# Design review: a minibinder against a Dojkabacteria phosphohydrolase

Target sequence: MSKDSNAVLIIEDEKDLLEKHSEIIKSGGYYCINFASGQKGLEYLSKNKGVIDIVVLDLFMDGLDGLDVLRAIKANPSKYGELPVIILTTVASEAIIKEAFESGASSYLLKSQVEKGGLTEELAKYT

Starting binder sequence: NRRRRRRRERRALRAAIIIKLYMRAAERARRLGLSTSDVGFPSDEEIENDPEFQAADAELERAAQ

Here is the predicted structure of the unmutated complex.
Amino acid sequence: MSKDSNAVLIIEDEKDLLEKHSEIIKSGGYYCINFASGQKGLEYLSKNKGVIDIVVLDLFMDGLDGLDVLRAIKANPSKYGELPVIILTTVASEAIIKEAFESGASSYLLKSQVEKGGLTEELAKYT
Amino acid sequence: NRRRRRRRERRALRAAIIIKLYMRAAERARRLGLSTSDVGFPSDEEIENDPEFQAADAELERAAQ
Repeated sequence: MSKDSNAVLIIEDEKDLLEKHSEIIKSGGYYCINFASGQKGLEYLSKNKGVIDIVVLDLFMDGLDGLDVLRAIKANPSKYGELPVIILTTVASEAIIKEAFESGASSYLLKSQVEKGGLTEELAKYT
Repeated sequence: NRRRRRRRERRALRAAIIIKLYMRAAERARRLGLSTSDVGFPSDEEIENDPEFQAADAELERAAQ
């Protein structure tokens, strides 16, 4: 583990998954800050610039499209910081995957693969 | 039925391969100090010629028979 642990913000509206993935992130040696709402996640980032090193983001949330959260972060680096965004989602549509990468997603992970260590492996690429 | 399930499984397979190919290219760009904003989305040819895709697609075809 590095001398200074990286901080991960995770946004996931399904509470049981949010808790589960947060514990996986913590087990990897990261500080973890979590929100069940994209809007609250964006608010936190804007008020705490420089605190978060990596964002983990679900695309399908609460009627607010996770792609909108991704676009907000990537279009406004002065407001949110220049943050890598890892998509972690059940969505396996080619069109959505293309849109996510074209909107600036750093990585795209399917939730079905998290339990094989995929999330912590991916986080390590940005530390 | 089998045909519908195979089509769903094949679409999921394509999605997994797309993710793999894009992330591999992005990782290469990062290692070389290049911008990942220029990493292109994989073509249909790249996806369908991927050896992992071809092996898995052949397995789906056998399971459908």

The target was a response regulator receiver modulated metal dependent phosphohydrolase from Candidatus Dojkabacteria, possibly just one domain of it. The site combined a helix bearing Glu94, Ile97, Lys98 and Phe101, a strand bearing Ser107, Tyr108 and Leu110, and the nearby Glu122 and Lys125. The 65-residue binder met it with its first helix and the loop residue Phe41.

All structures and binding outcomes here are computed predictions, not assay results. Each design was compared with the parent sequence, meaning the best one up to that point. Residues numbered up to 65 belong to the binder, and higher numbers to the target.

## 1. Met23, Ala26 and Leu32

The binder was changed by Met23 to Gln, Ala26 to Val and Leu32 to Glu, with essentially no net effect on predicted binding. All three lay in the first helix. Methionine had only rested against target Ser107, whereas glutamine also hydrogen-bonded to Ser107, Glu122 and the Tyr108 backbone. Val26 reached target Phe101, which alanine had not, and position 32 stayed clear of the target.

Binder Glu27, however, now sat near the like charge of target Glu122, which may have offset the gains. The starting sequence remained the parent.

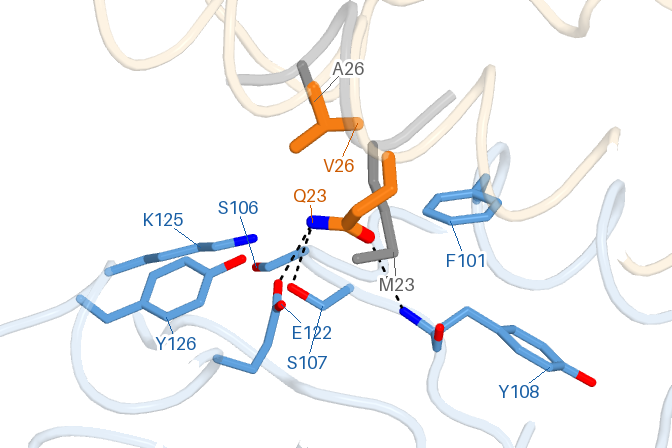
Met23 to Gln and Ala26 to Val near target Phe101, Ser107, Tyr108 and Glu122, with old side chains gray, new ones orange and target residues blue. These views use one predicted model apiece and draw its polar contacts as dashes; the discussion ignores those that don't recur across predictions.

## 2. Ala15 and Met23

Modelling Ala15 to Asp with Met23 to Gln suggested poorer binding. Asp15, in the first helix, kept alanine's contact with target Ala92 and added Leu110. Gln23 lay against Phe101 and Ser107 without hydrogen-bonding to the target.

The binder shifted: its Arg14 and Ile18 left target Glu94, breaking the Arg14 salt bridge, while Tyr22 gained Ile97 and Lys98, and Arg30 bonded to the Phe101 backbone. The trade apparently did not pay, and neither change was kept.

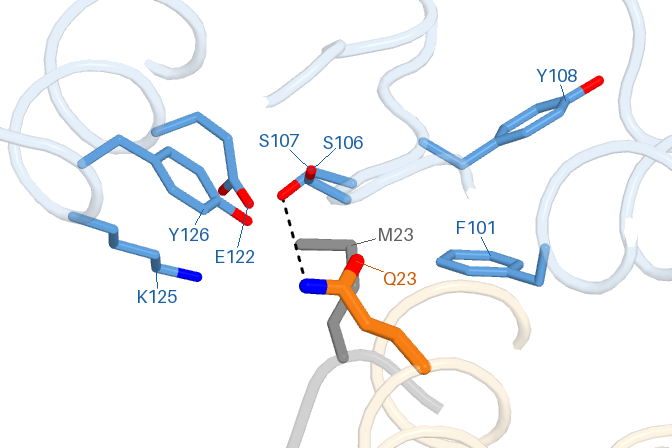
Met23 to Gln beside target Phe101, Ser107 and Tyr108.

## 3. Arg14, Ile19 and Arg30

Carrying Arg14 to Glu, Ile19 to Met and Arg30 to Lys, the binder was predicted to be far weaker than the parent. It could not be placed reliably on the target. Arg14 had paired with target Glu94, Ile19 had nestled among Ile97, Tyr108 and Leu110, and Arg30 had touched Tyr126. Charge reversal opposite Glu94 was a plausible cause, though not an isolated one.

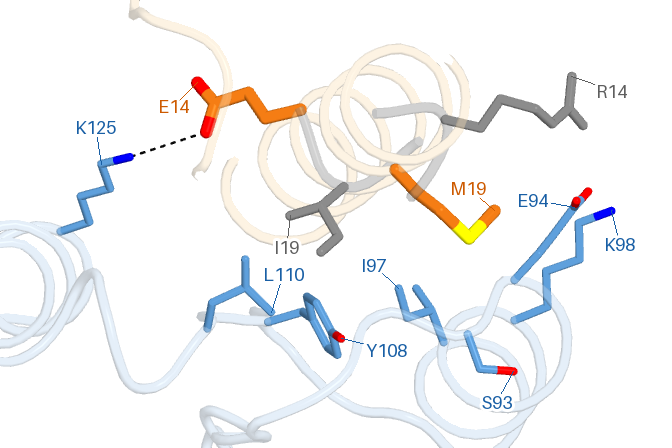
Ile19 to Met and Arg14 to Glu, with target Glu94, Ile97, Tyr108 and Leu110.

## 4. Ala15, Met23 and Ala26

The modelled complex suggested that Ala15 to Asp, Met23 to Gln and Ala26 to Val tightened binding greatly. This became the parent sequence. The binder shifted as in design 2, with Asp15 still against target Ala92. Now, though, Val26 packed on Phe101, and Gln23 both touched that ring and hydrogen-bonded to Ser107, Glu122 and the Tyr108 backbone.

Only Val26 separated this design from design 2, so it made the difference in this background, perhaps by seating the helix where glutamine's amide could reach its partners. Design 1 had also contained Gln23 and Val26, so their benefit seemed to depend on having Asp15, retaining Leu32, or both.

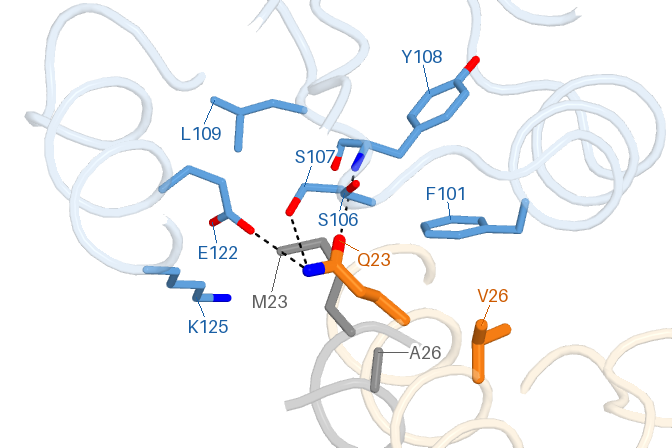
Met23 to Gln and Ala26 to Val, with target Phe101, Ser107, Tyr108 and Glu122.

## 5. Thr36 and Phe41

Thr36 to Phe and Phe41 to His, both in the binder's loop, sharply weakened predicted binding. Phe36 pressed on target Phe101 and Glu102, which threonine had only grazed. Phe41 had covered Glu94, Ile97 and Lys98, but the more polar histidine met only Glu102.

The pose moved, restoring the Arg14 salt bridge but costing Arg30 its bonds to the target's Phe101 and Ala105 backbone and bringing binder Asp44 near Glu94. Lost hydrophobic cover over Ile97 may have contributed.

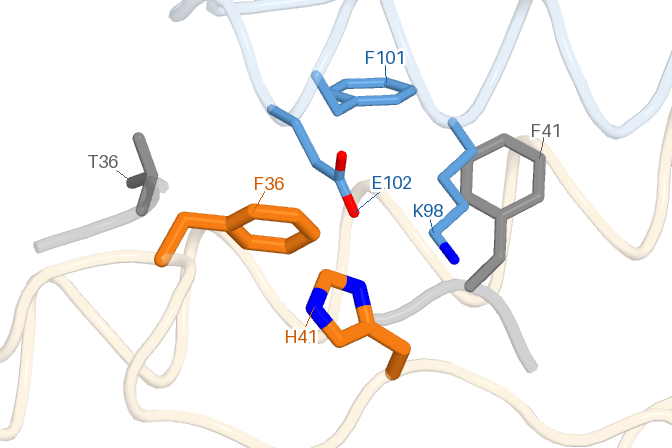
Phe41 to His and Thr36 to Phe near target Lys98, Phe101 and Glu102, with the old binder laid onto the new pose.

## 6. Ala12, Glu27 and Phe41

Ala12 to Gly, Glu27 to Leu and Phe41 to Asn yielded a much looser predicted binder, with no dependable pose. Ala12 had made no lasting contact, and Glu27 had only brushed target Ser106 and Lys125. Removing the Phe41 ring from Ile97 was the likeliest cause, although glycine could also have destabilized the first helix.

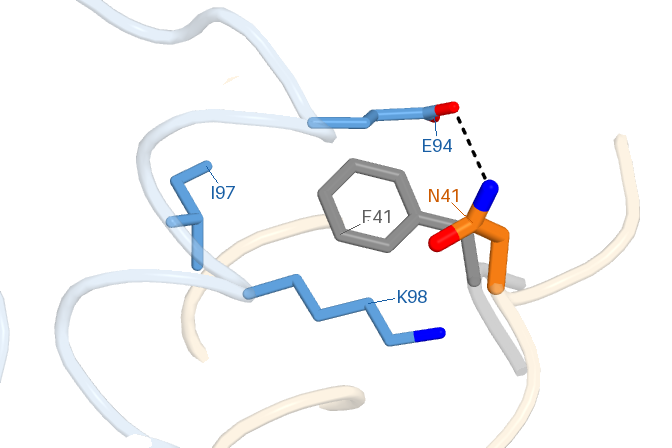
Phe41 to Asn, with target Glu94, Ile97 and Lys98.

## 7. Gln23, Val26 and Gly40

The changes were Gln23 to Asn, Val26 to Ile and Gly40 to Glu, and a large predicted impairment followed. Asparagine, one carbon shorter, kept the bond to the target's Tyr108 backbone but lost Ser107, Glu122 and Phe101. Ile26 still met Phe101, and loop position 40 stayed off the target. A salt bridge from binder Glu27 to Lys125 appeared, and Arg30 swapped the Phe101 backbone for that of Ser106. Glutamine's reach probably mattered.

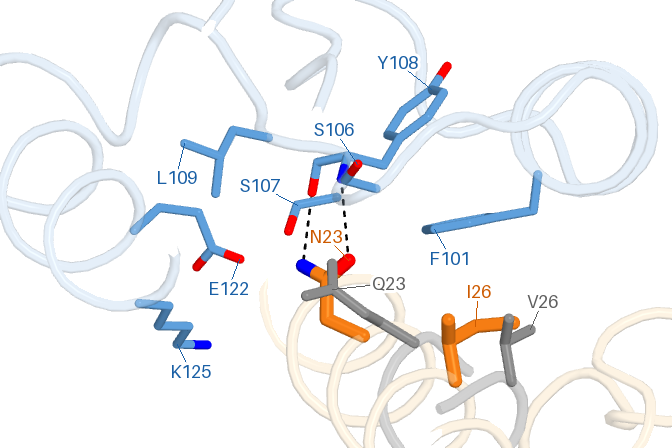
Gln23 to Asn and Val26 to Ile, with target Phe101, Ser107, Tyr108 and Glu122.

## 8. Ile19 and Val39

Modelling Ile19 to Leu with Val39 to Ile pointed to much poorer binding. Leucine touched the same target residues as isoleucine, Ile97, Tyr108 and Leu110, and loop position 39 still only skimmed Lys98. Binder Gln23 lost its bond to Ser107. Leucine's different branching may have nudged the helix, but the contacts explained little of so large a drop.

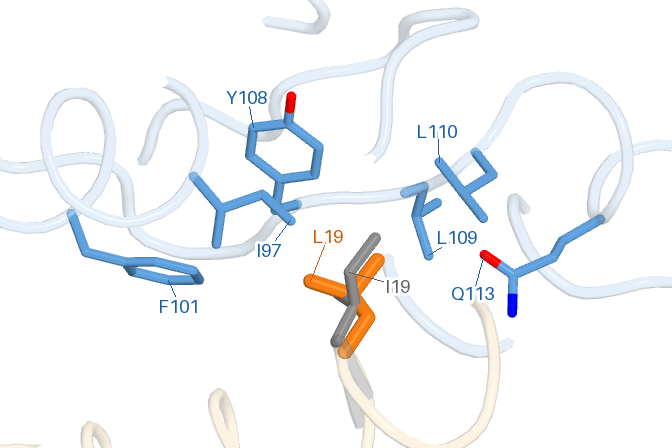
Ile19 to Leu among target Ile97, Tyr108 and Leu110.

## 9. Tyr22 and Val26

With Tyr22 to Leu and Val26 to Glu, the binder was expected to be far weaker, and its placement was uncertain. Tyr22 had spanned target Ile97, Lys98 and Phe101, with Val26 also on Phe101. Shrinking one side chain and charging the other probably spoiled the packing around that ring.

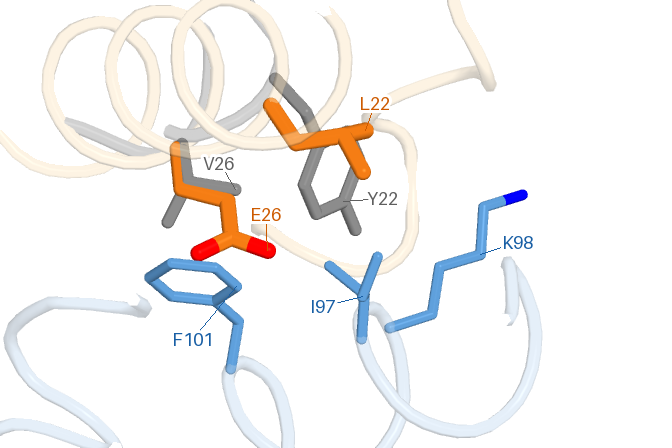
Tyr22 to Leu and Val26 to Glu near target Ile97, Lys98 and Phe101, with the variant laid onto the earlier design's pose.

## 10. Ile19 and Arg30

The model indicated that Ile19 to Leu and Arg30 to Val loosened binding severely. No convincing complex emerged. Valine's side chain could not replace arginine's hydrogen bonds to the target's Phe101 and Ala105 backbone. Leu19 had already appeared in a much weaker design, however, so the cost of losing Arg30 remained unclear.

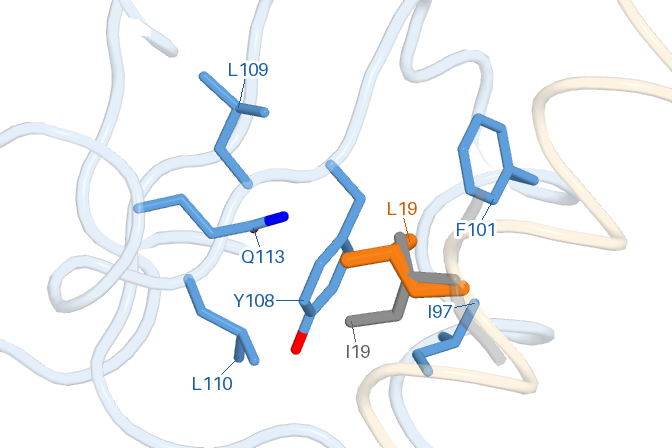
Ile19 to Leu, with target Ile97, Phe101, Tyr108 and Leu110.

## 11. Ala12, Tyr22 and Gln23

Ala12 to Gly, Tyr22 to Phe and Gln23 to Gly greatly weakened predicted binding. Phe22 preserved tyrosine's contacts with target Ile97, Lys98 and Phe101, and Gly12 just brushed Leu110. Gly23 lost all of glutamine's hydrogen bonds and scarcely reached Phe101. That loss, along with two flexible glycines in a helix, offered the simplest explanation.

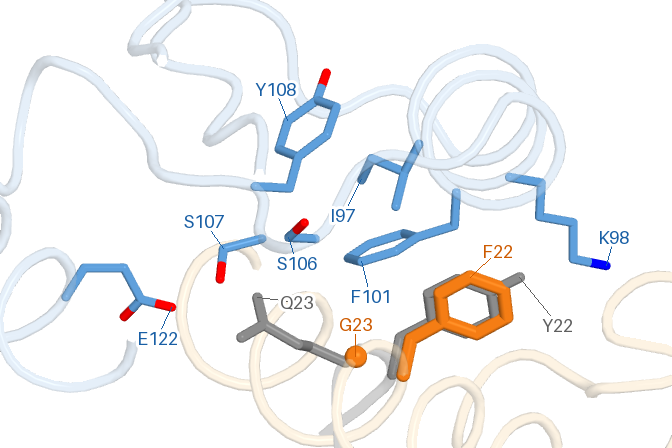
Gln23 to Gly and Tyr22 to Phe, with target Ile97, Phe101, Ser107 and Glu122.

## 12. Asp15 and Glu59

Asp15 to Ala and Glu59 to Ala gave a far looser binder in the model. Position 15 touched target Ala92 either way, and position 59, in the third helix, made no steady contact.

The pose nevertheless slid back toward the starting arrangement. Binder Arg14 and Ile18 returned to Glu94, Tyr22 left Ile97 and Lys98, and Gln23 lost its Ser107 bond. Together with designs 2 and 4, this suggested that Asp15 helped set the pose, though its own contacts did not show how.

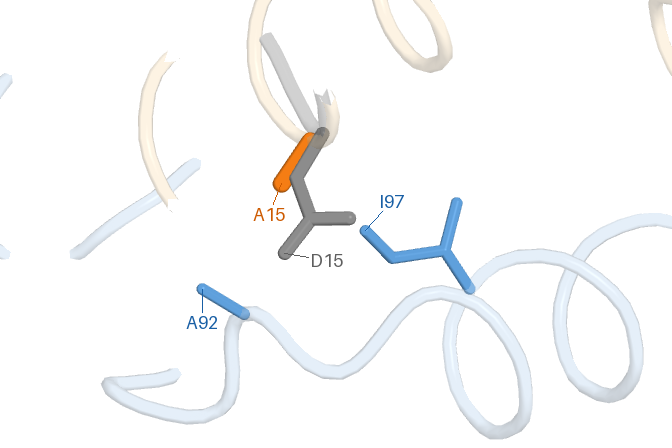
Asp15 to Ala near target Ala92 and Ile97, with the old binder laid onto the new pose.

## 13. Ile19 and Phe41

The binder received Ile19 to Val and Phe41 to Met, and predicted binding was impaired. Val19 still met target Ile97, Tyr108 and Leu110, and Met41 still met Glu94, Ile97 and Lys98. Both stayed hydrophobic, perhaps limiting the damage, but a smaller branch and a flexible chain may have fitted less snugly.

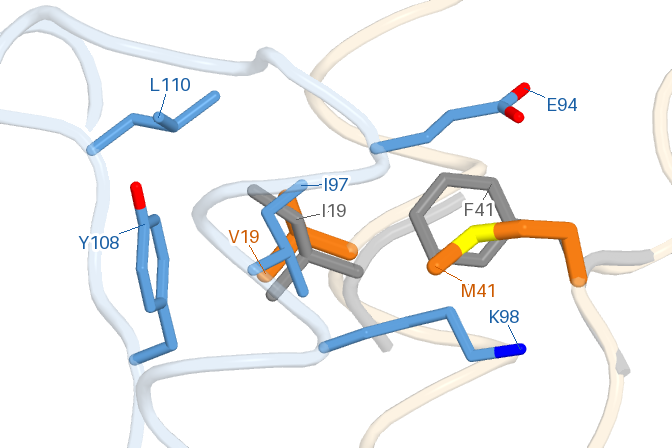
Ile19 to Val and Phe41 to Met, with target Glu94, Ile97, Lys98, Tyr108 and Leu110.

## 14. Ala16 and Ile19

Modelling Ala16 to Ser with Ile19 to Leu suggested much poorer binding. Ala16, in the first helix, had packed against target Gln113, which serine hardly touched. Leu19 kept isoleucine's neighbours, but binder Gln23 lost its Ser107 bond, as in design 8. The repetition implicated leucine, although it was never tested alone.

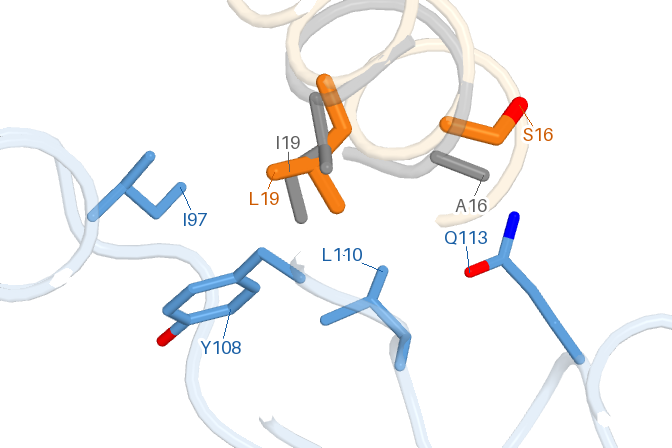
Ile19 to Leu and Ala16 to Ser, with target Ile97, Tyr108, Leu110 and Gln113.

## 15. Ala16 and Thr36

Carrying Ala16 to Val and Thr36 to Val, the binder was predicted to be stronger than the parent, and replaced it. Val16 kept the contact with target Gln113 using a larger side chain. Val36 settled against Phe101 and Glu102, turning threonine's glancing touch into steady packing. Exchanging a hydroxyl for a methyl plausibly suited the aromatic ring, but either change could have supplied the gain.

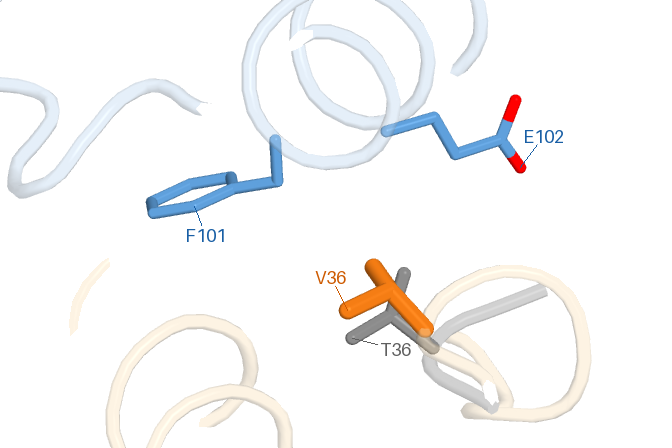
Thr36 to Val beside target Phe101 and Glu102.

## 16. Lys20 and Gly40

The modelled complex suggested that Lys20 to Met and Gly40 to Pro left binding about the same. Neither the helix position nor the loop position held a steady target contact before or after, consistent with that result. The parent was retained.

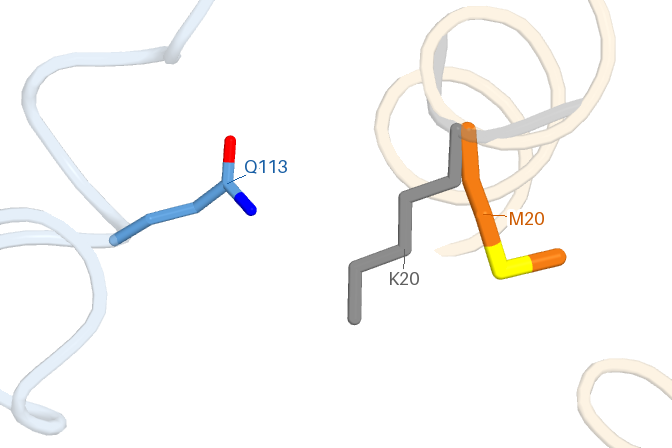
Lys20 to Met near target Gln113.

## What the predictions favored

Design 15 was the best overall, with a confidently modelled interface and far better predicted binding than the start. It carried Asp15, Val16, Gln23, Val26 and Val36.

Final binder sequence: NRRRRRRRERRALRDVIIIKLYQRAVERARRLGLSVSDVGFPSDEEIENDPEFQAADAELERAAQ

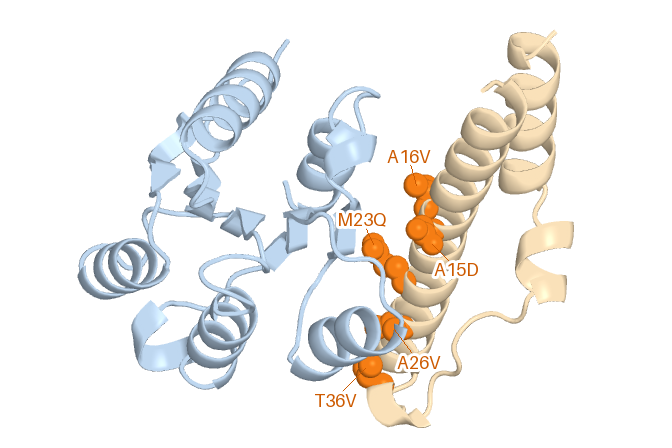
The whole final complex, with the target pale blue, the binder pale orange and side chains that differ from the start as orange spheres.

The predictions favored hydrophobic cover over target Ile97 and Phe101. On the binder, that meant isoleucine at 19 against Ile97, Tyr108 and Leu110, a ring at 22, valines at 26 and 36 against Phe101, and phenylalanine at 41. Val16 met target Gln113 at the edge.

They also favored polar side chains with enough reach: Gln23 for the target's Ser107, Glu122 and Tyr108 backbone, and Arg30 for its Phe101 and Ala105 backbone. Asp15 accompanied the preferred pose, which did without the salt bridge to Glu94.

The changes to avoid, with the caveat that each came alongside others, were replacing Ile19 even with leucine, shortening Gln23, putting a charge at 26, making position 41 polar and adding glycine to the first helix.